User: The target is a DUF1488 domain-containing protein from unclassified Pigmentiphaga.

Target sequence: MPHRLAAGTTPLATRDGVRFTLFHETRGPQVYEVDAQVLRTCFGAPDDRVDHLLTAYLAGQAEIHDVAAGVPGGPHGSVTRLGPEDFAGRQA

Starting binder: SKISKEILKKQFIKALKRFRKNPSEAAFINLENILDVTGEHLEDGIISAEEALEYFKIIEKAVKKKSKELYKKGKPTLEKYYKEFIKKKNQ

Computed backbone of the complex, before any changes:
Amino acid sequence: MPHRLAAGTTPLATRDGVRFTLFHETRGPQVYEVDAQVLRTCFGAPDDRVDHLLTAYLAGQAEIHDVAAGVPGGPHGSVTRLGPEDFAGRQA
Amino acid sequence: SKISKEILKKQFIKALKRFRKNPSEAAFINLENILDVTGEHLEDGIISAEEALEYFKIIEKAVKKKSKELYKKGKPTLEKYYKEFIKKKNQ
């Protein structure tokens, strides 16, 4: 597995979605944020309430991480945002 | 999503606890993310600059205490957040 959730981190609710950190074998830790819209439309969150977004993220975690791994990472300290465009082929 | 002062505090406590147990680069990045979210709350008027600086102070102290290496490496990023919060306080 070239990536996994970085040990010692937790997903964080933000203004716009859920932020998480993946550890990549070659790139090290990379920070991502999946938009609330994606969590609502693709992963079953009924609204933008924080606990519903976090539940949706956890339920869709494997798919969200696979999508994240396919997007080029930015420089250290940047956040890579995952929007509806990144999930268009994965919509149920 | 709508985040609140109470959700920020809960996330802050959890992230800090994990860092103190295992002060790794990833756990430090998690604390940097907490500072970024704190800045969002400050920008949105949900918390005061004094509250944001208190979170900063606790995080900086914990990092400095647990790992000189992580503190040295992360100092430019920590200074960025400090300057951001101080700027808001002076407005």

Reply: All structures and binding effects here are predictions, not experimental measurements.

User: The first step edits the binder with Q11W and E25L. Q11 touches target L12 and A13 and hydrogen-bonds to A13's backbone, while E25 touches target P29. What happens?

Reply: Computed binding goes down sharply, and no reliable pose emerges. Tryptophan may crowd the target strand, though either edit could be responsible. The start remains the running best.

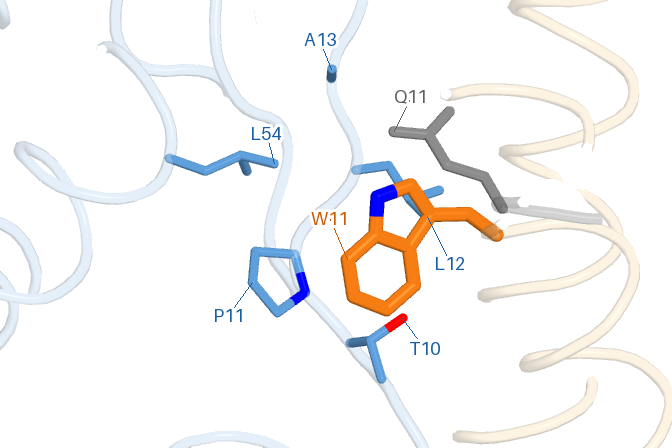
Q11W overlaid on the earlier pose near target L12 and A13, with the old side chain gray, the new orange and target residues blue. Each close-up shows one of several predicted models, with close polar atoms joined by dashes; a bond that most other predictions lack is treated as absent in the text.

User: What about N33P, where the asparagine rests against target R19?

Reply: The modelled interaction gets much weaker, and the binder's placement becomes uncertain. Proline lacks a backbone NH and probably distorts helix 2.

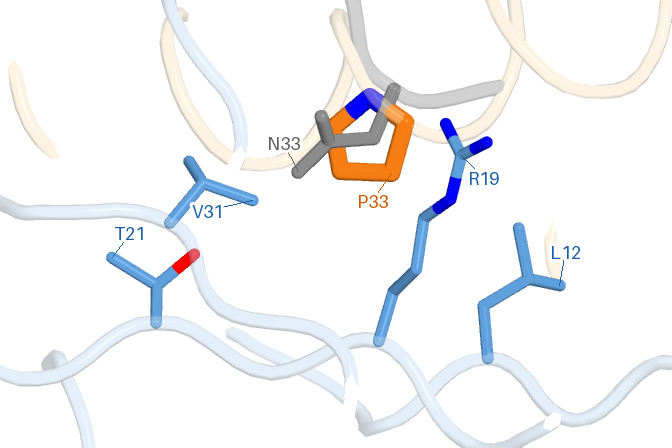
N33P beside target L12, R19, T21 and V31.

User: Next come I3S, A26H, A27N and I29Q. I3 touches target T14, I29 touches target P29, and the alanines graze the target's A6 to T9 loop.

Reply: The predicted effect is strongly negative, with no dependable pose. Losing hydrophobic side chains or crowding the loop could each contribute.

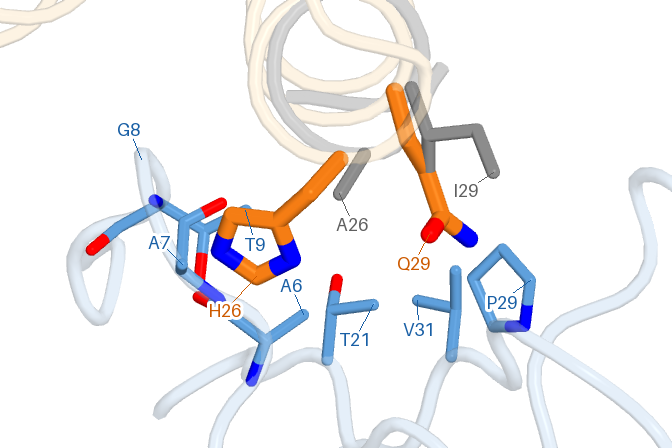
A26H and I29Q overlaid on the earlier pose, near target A6 to T9 and P29.

User: And Q11M, A26I, I34R and D36S? On the target, Q11 meets L12 and A13, A26 skims the loop around A7, I34 touches L12, and D36 salt-bridges R19.

Reply: This variant badly underperforms in silico and cannot be placed reliably. Plausible costs include putting charge against target L12 and removing the salt bridge.

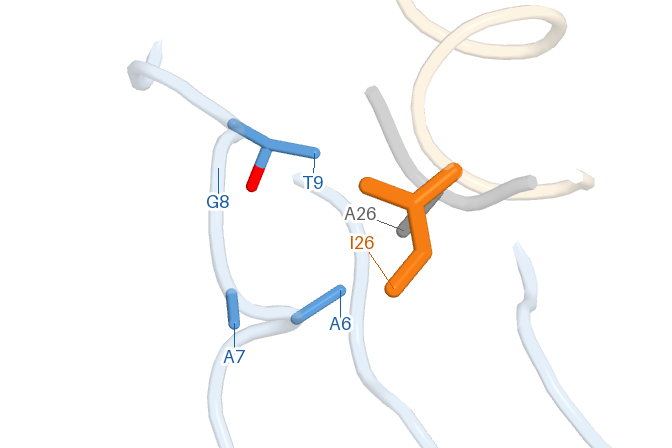
A26I beside target A6, A7, G8 and T9.

User: How do E25N and A27Q fare? E25 lies against target P29, and A27 brushes target A7, G8 and T9.

Reply: Computed binding goes down. N25 only grazes target P29, while Q27 hydrogen-bonds to target G8's backbone. Binder R18 gains a hydrogen bond to target T10, and binder A26 reaches target F23, but these gains apparently fail to compensate.

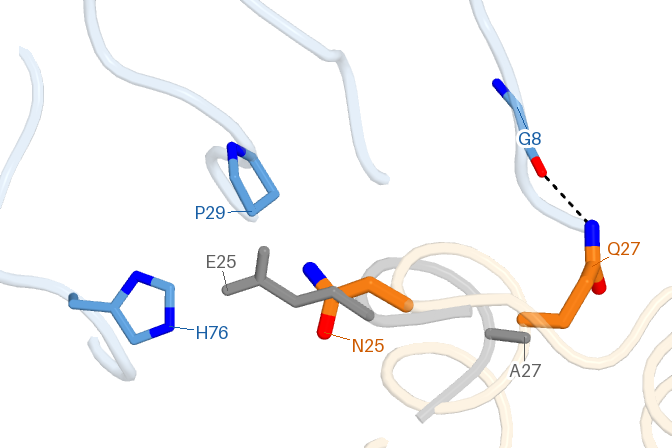
A27Q and E25N with target G8, P29 and H76.

User: Consider S1K with Q11F. S1 hydrogen-bonds to the target backbone at T14 and R15, as Q11 does at A13.

Reply: The pair is expected to reduce affinity greatly, and no trustworthy pose remains. Bulk at binder position 11 is again a suspect, but is not isolated.

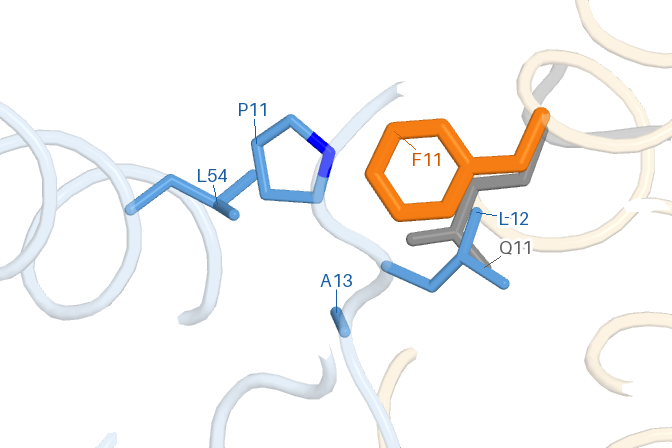
Q11F overlaid on the earlier pose near target P11, L12, A13 and L54.

User: What do I3E and N33L do, replacing residues that touch target T14 and R19 respectively?

Reply: The modelled interaction gets far weaker. E3 has no lasting contact, and L33 lies against target L12 and V31. Binder A26, A27 and N30 gain contacts, but E40 loses its hold on target R15. That loss may outweigh the gains.

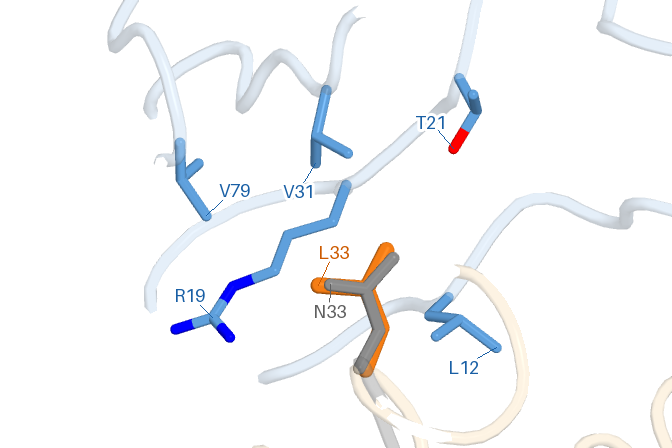
N33L among target L12, R19, T21, V31 and V79.

User: Does D36E alone matter? D36 forms a salt bridge with target R19.

Reply: Yes, the predicted effect is negative. E36 keeps the charge but hardly contacts target R19, suggesting that the bridge depends on aspartate's shorter reach.

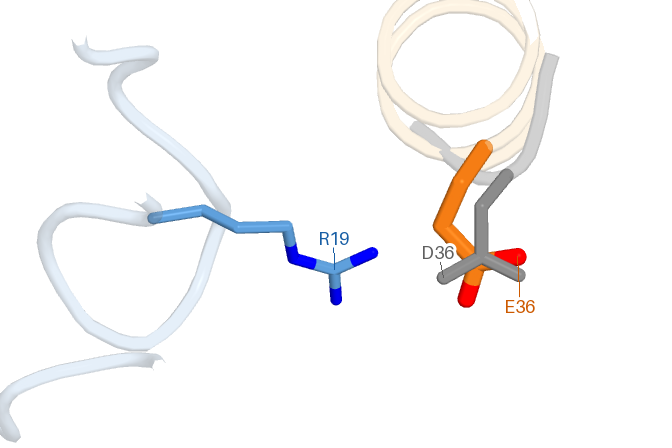
D36E beside target R19.

User: This step pairs S1Y with D36Q. S1 bonds to the backbone of target T14 and R15, and D36 pairs with target R19.

Reply: Computed binding goes down steeply, leaving the pose unresolved. Neutral glutamine cannot form the salt bridge, and tyrosine may fit poorly at the binder's tip.

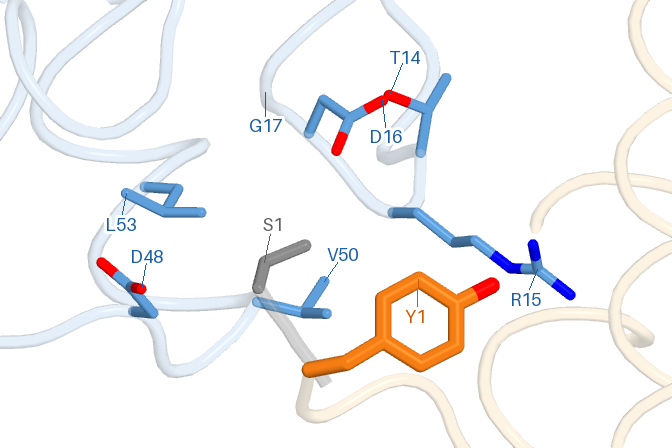
S1Y near target T14, R15, D48, V50 and L53.

User: What about S1T, I29Y, N30Q and I34M? In order, the old residues contact the target's T14 and R15 backbone, P29, T9 and L12.

Reply: The combination underperforms in silico. T1 bonds to target R15 and touches L53, but lacks the T14 bond. Y29 and M34 keep their partners, and Q30 bonds to target T10's backbone. Binder A26 gains target F23, while binder E25 leaves target P29. These mixed changes reveal no clear cause.

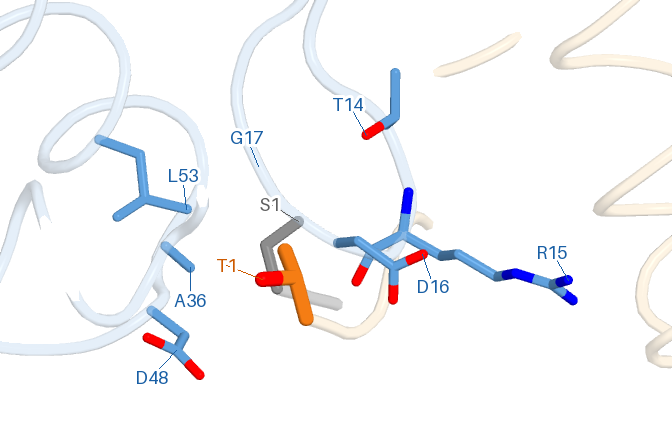
S1T near target T14, R15, D16 and L53.

User: And Q11S alone, replacing the glutamine that touches target L12 and bonds to A13's backbone?

Reply: The modelled interaction gets much stronger, making this the running best. S11 merely brushes target L12, but binder I3 now meets target R49, and binder I7 adds target D51 and L54. A small residue probably lets helix 1 settle against the target, which fits the poor showing of variants carrying tryptophan, methionine or phenylalanine here.

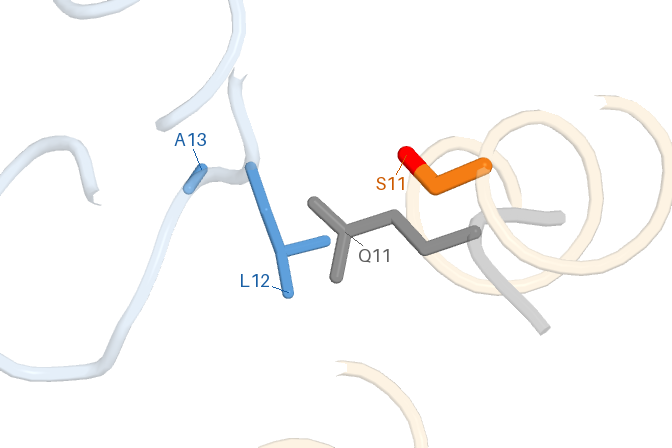
Q11S beside target L12 and A13.

User: With S11 in place, what do S4Y and I29L do? S4 grazes target V50, and I29 touches target P29.

Reply: They are expected to reduce affinity substantially. Y4 rests on target V50 and L29 keeps target P29, but binder I3 loses target R49 and binder R18 loses target T10. The ring may displace helix 1, although I29L could also contribute.

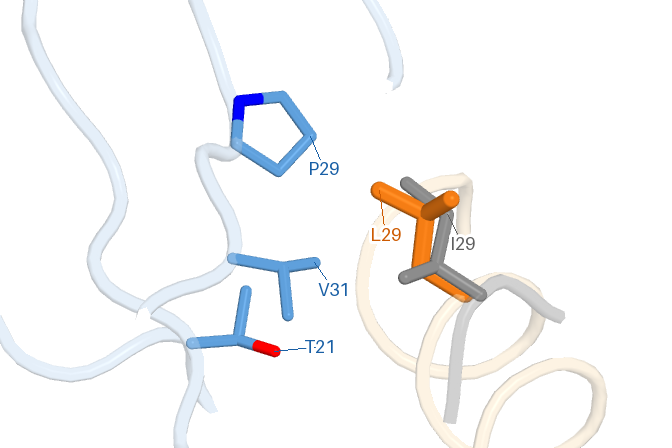
I29L near target T21, P29 and V31.

User: Next are S4V, A27Y, N33Y and E40D. On the target, S4 skims V50, A27 skims G8 and T9, N33 hydrogen-bonds to R19, and E40 bonds to R15's backbone.

Reply: Computed binding goes far down, and the pose shifts. V4 touches target D51, Y27 finds no stable partner, Y33 covers target L12, T14 and R19, and D40 keeps the backbone bond. Despite gains elsewhere, binder I3 and I7 lose contacts across target R49 to D51, a likely cost.

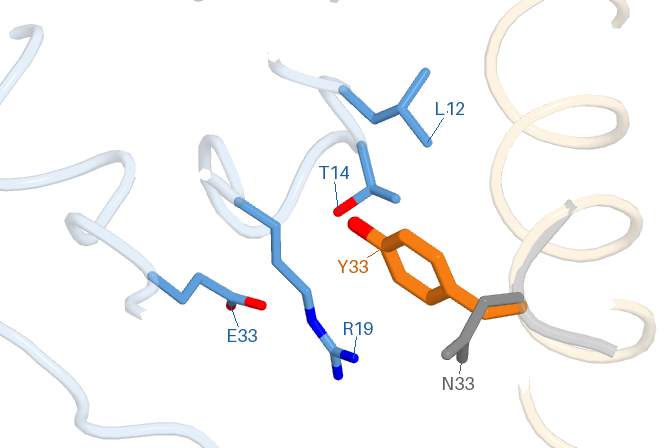
N33Y near target L12, T14 and R19, with the old binder overlaid on the new pose.

User: How about I3E, A27Q, N30Q and N33P? On the target, I3 touches R49, A27 brushes G8 and T9, N30 touches T9, and N33 bonds to R19.

Reply: The predicted effect is negative. E3 and Q27 make no persistent contact, Q30 adds a bond to target T10's backbone, and P33 loses target R19. The binder shifts, its L8 gaining contacts while its I7 and K14 lose some. Proline may again disturb helix 2.

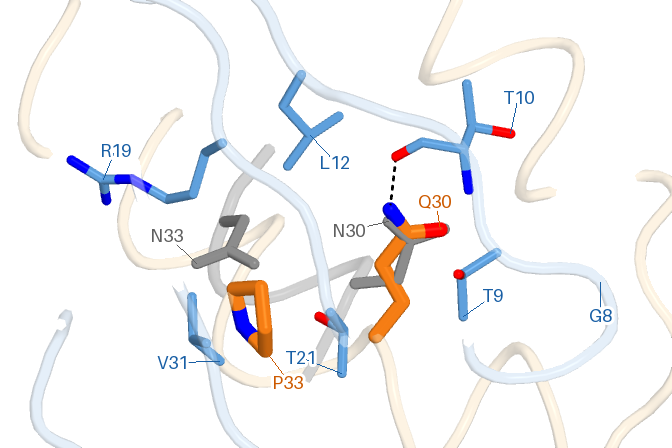
N30Q and N33P near target T9, T10, L12 and R19.

User: What of N33Q and E40Q? N33 hydrogen-bonds to target R19, and E40 to target R15's backbone.

Reply: The pair outperforms the running best in silico and is carried forward. Both bonds persist, and Q33 also reaches target V31. Binder N30 gains a bond to target T10's backbone, while binder R18 loses contact there. Glutamine's extra length at 33 may help, but neither edit is tested alone.

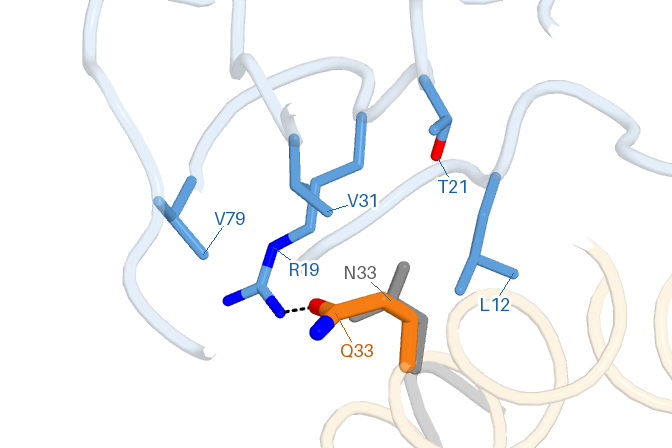
N33Q among target L12, R19, T21, V31 and V79.

User: Now take S4K, R18N, V37I and E79D. On the target, S4 grazes V50, R18 touches G8 and bonds to T9's backbone, and V37 touches L12 and T14. E79 has no regular target partner.

Reply: Computed binding goes up, so all four join the running best. K4 rests against target V50, N18 keeps only target G8, I37 retains both partners, and D79 stays unengaged. Fuller packing by K4 or I37 is plausible, though the credit cannot be divided.

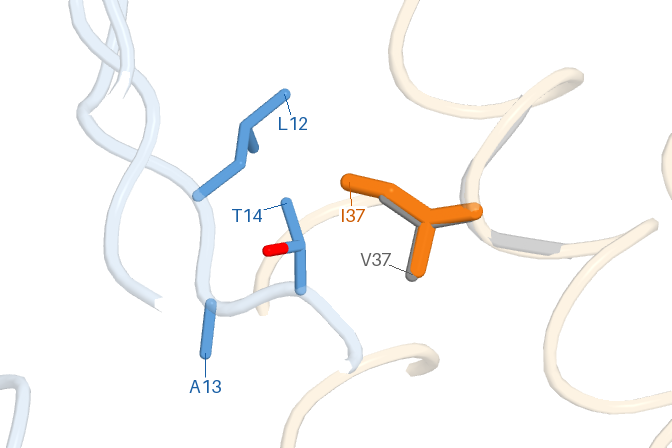
V37I beside target L12, A13 and T14.

User: And Q33E? The glutamine hydrogen-bonds to target R19 and touches target V31.

Reply: The modelled interaction is essentially unchanged, so the running best keeps Q33. E33 salt-bridges target R19 and still touches V31, while binder I7 loses target L54. The cost of stripping water from the new charge may offset the bridge.

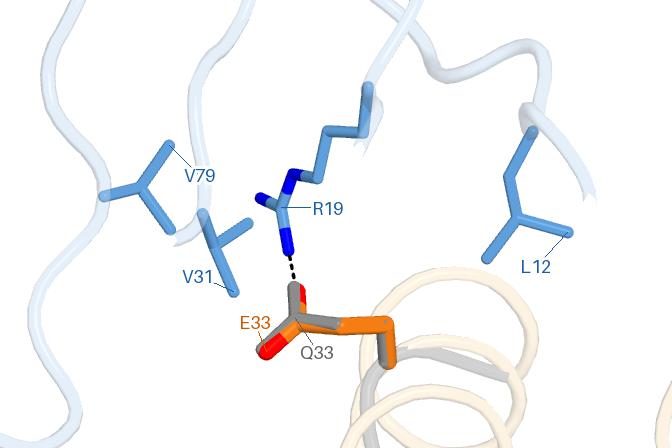
Q33E near target L12, R19, V31 and V79.

User: Which design is best overall, and what does this target want?

Reply: The best carries S4K, Q11S, R18N, N33Q, V37I, E40Q and E79D, and far outperforms the start in silico.

Its sequence: SKIKKEILKKSFIKALKNFRKNPSEAAFINLEQILDITGQHLEDGIISAEEALEYFKIIEKAVKKKSKELYKKGKPTLDKYYKEFIKKKNQ

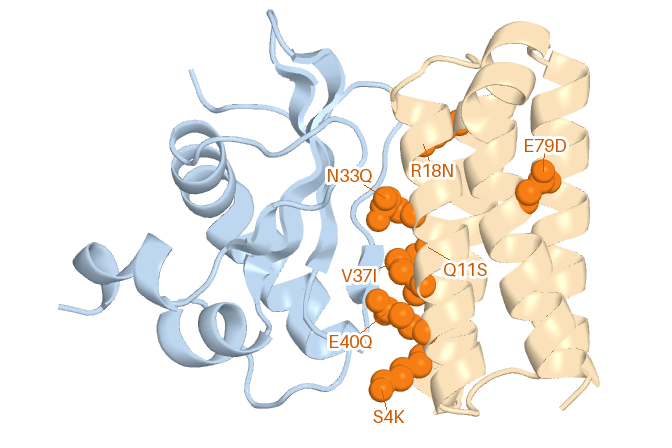
The final complex, with the target pale blue, the binder pale orange and side chains that differ from the start as orange spheres.

On binder helix 1, the predictions most clearly favor a small serine at 11, with hydrophobic I3 and I7 against the target's patch around V50. On helix 2, they favor isoleucines at 29, 34 and 37, covering target P29, L12 and T14. Polar binder residues complete the interface: N30 bonds to target T10's backbone, D36 and glutamine or glutamate at 33 engage target R19, and Q40, E43 and D44 hold target R15.

Single edits argue against proline at binder position 33 and a longer acid at 36. Less certainly, because the edits come in groups, the predictions also disfavor bulk at 11, polar residues at 3 and larger replacements for A26 and A27.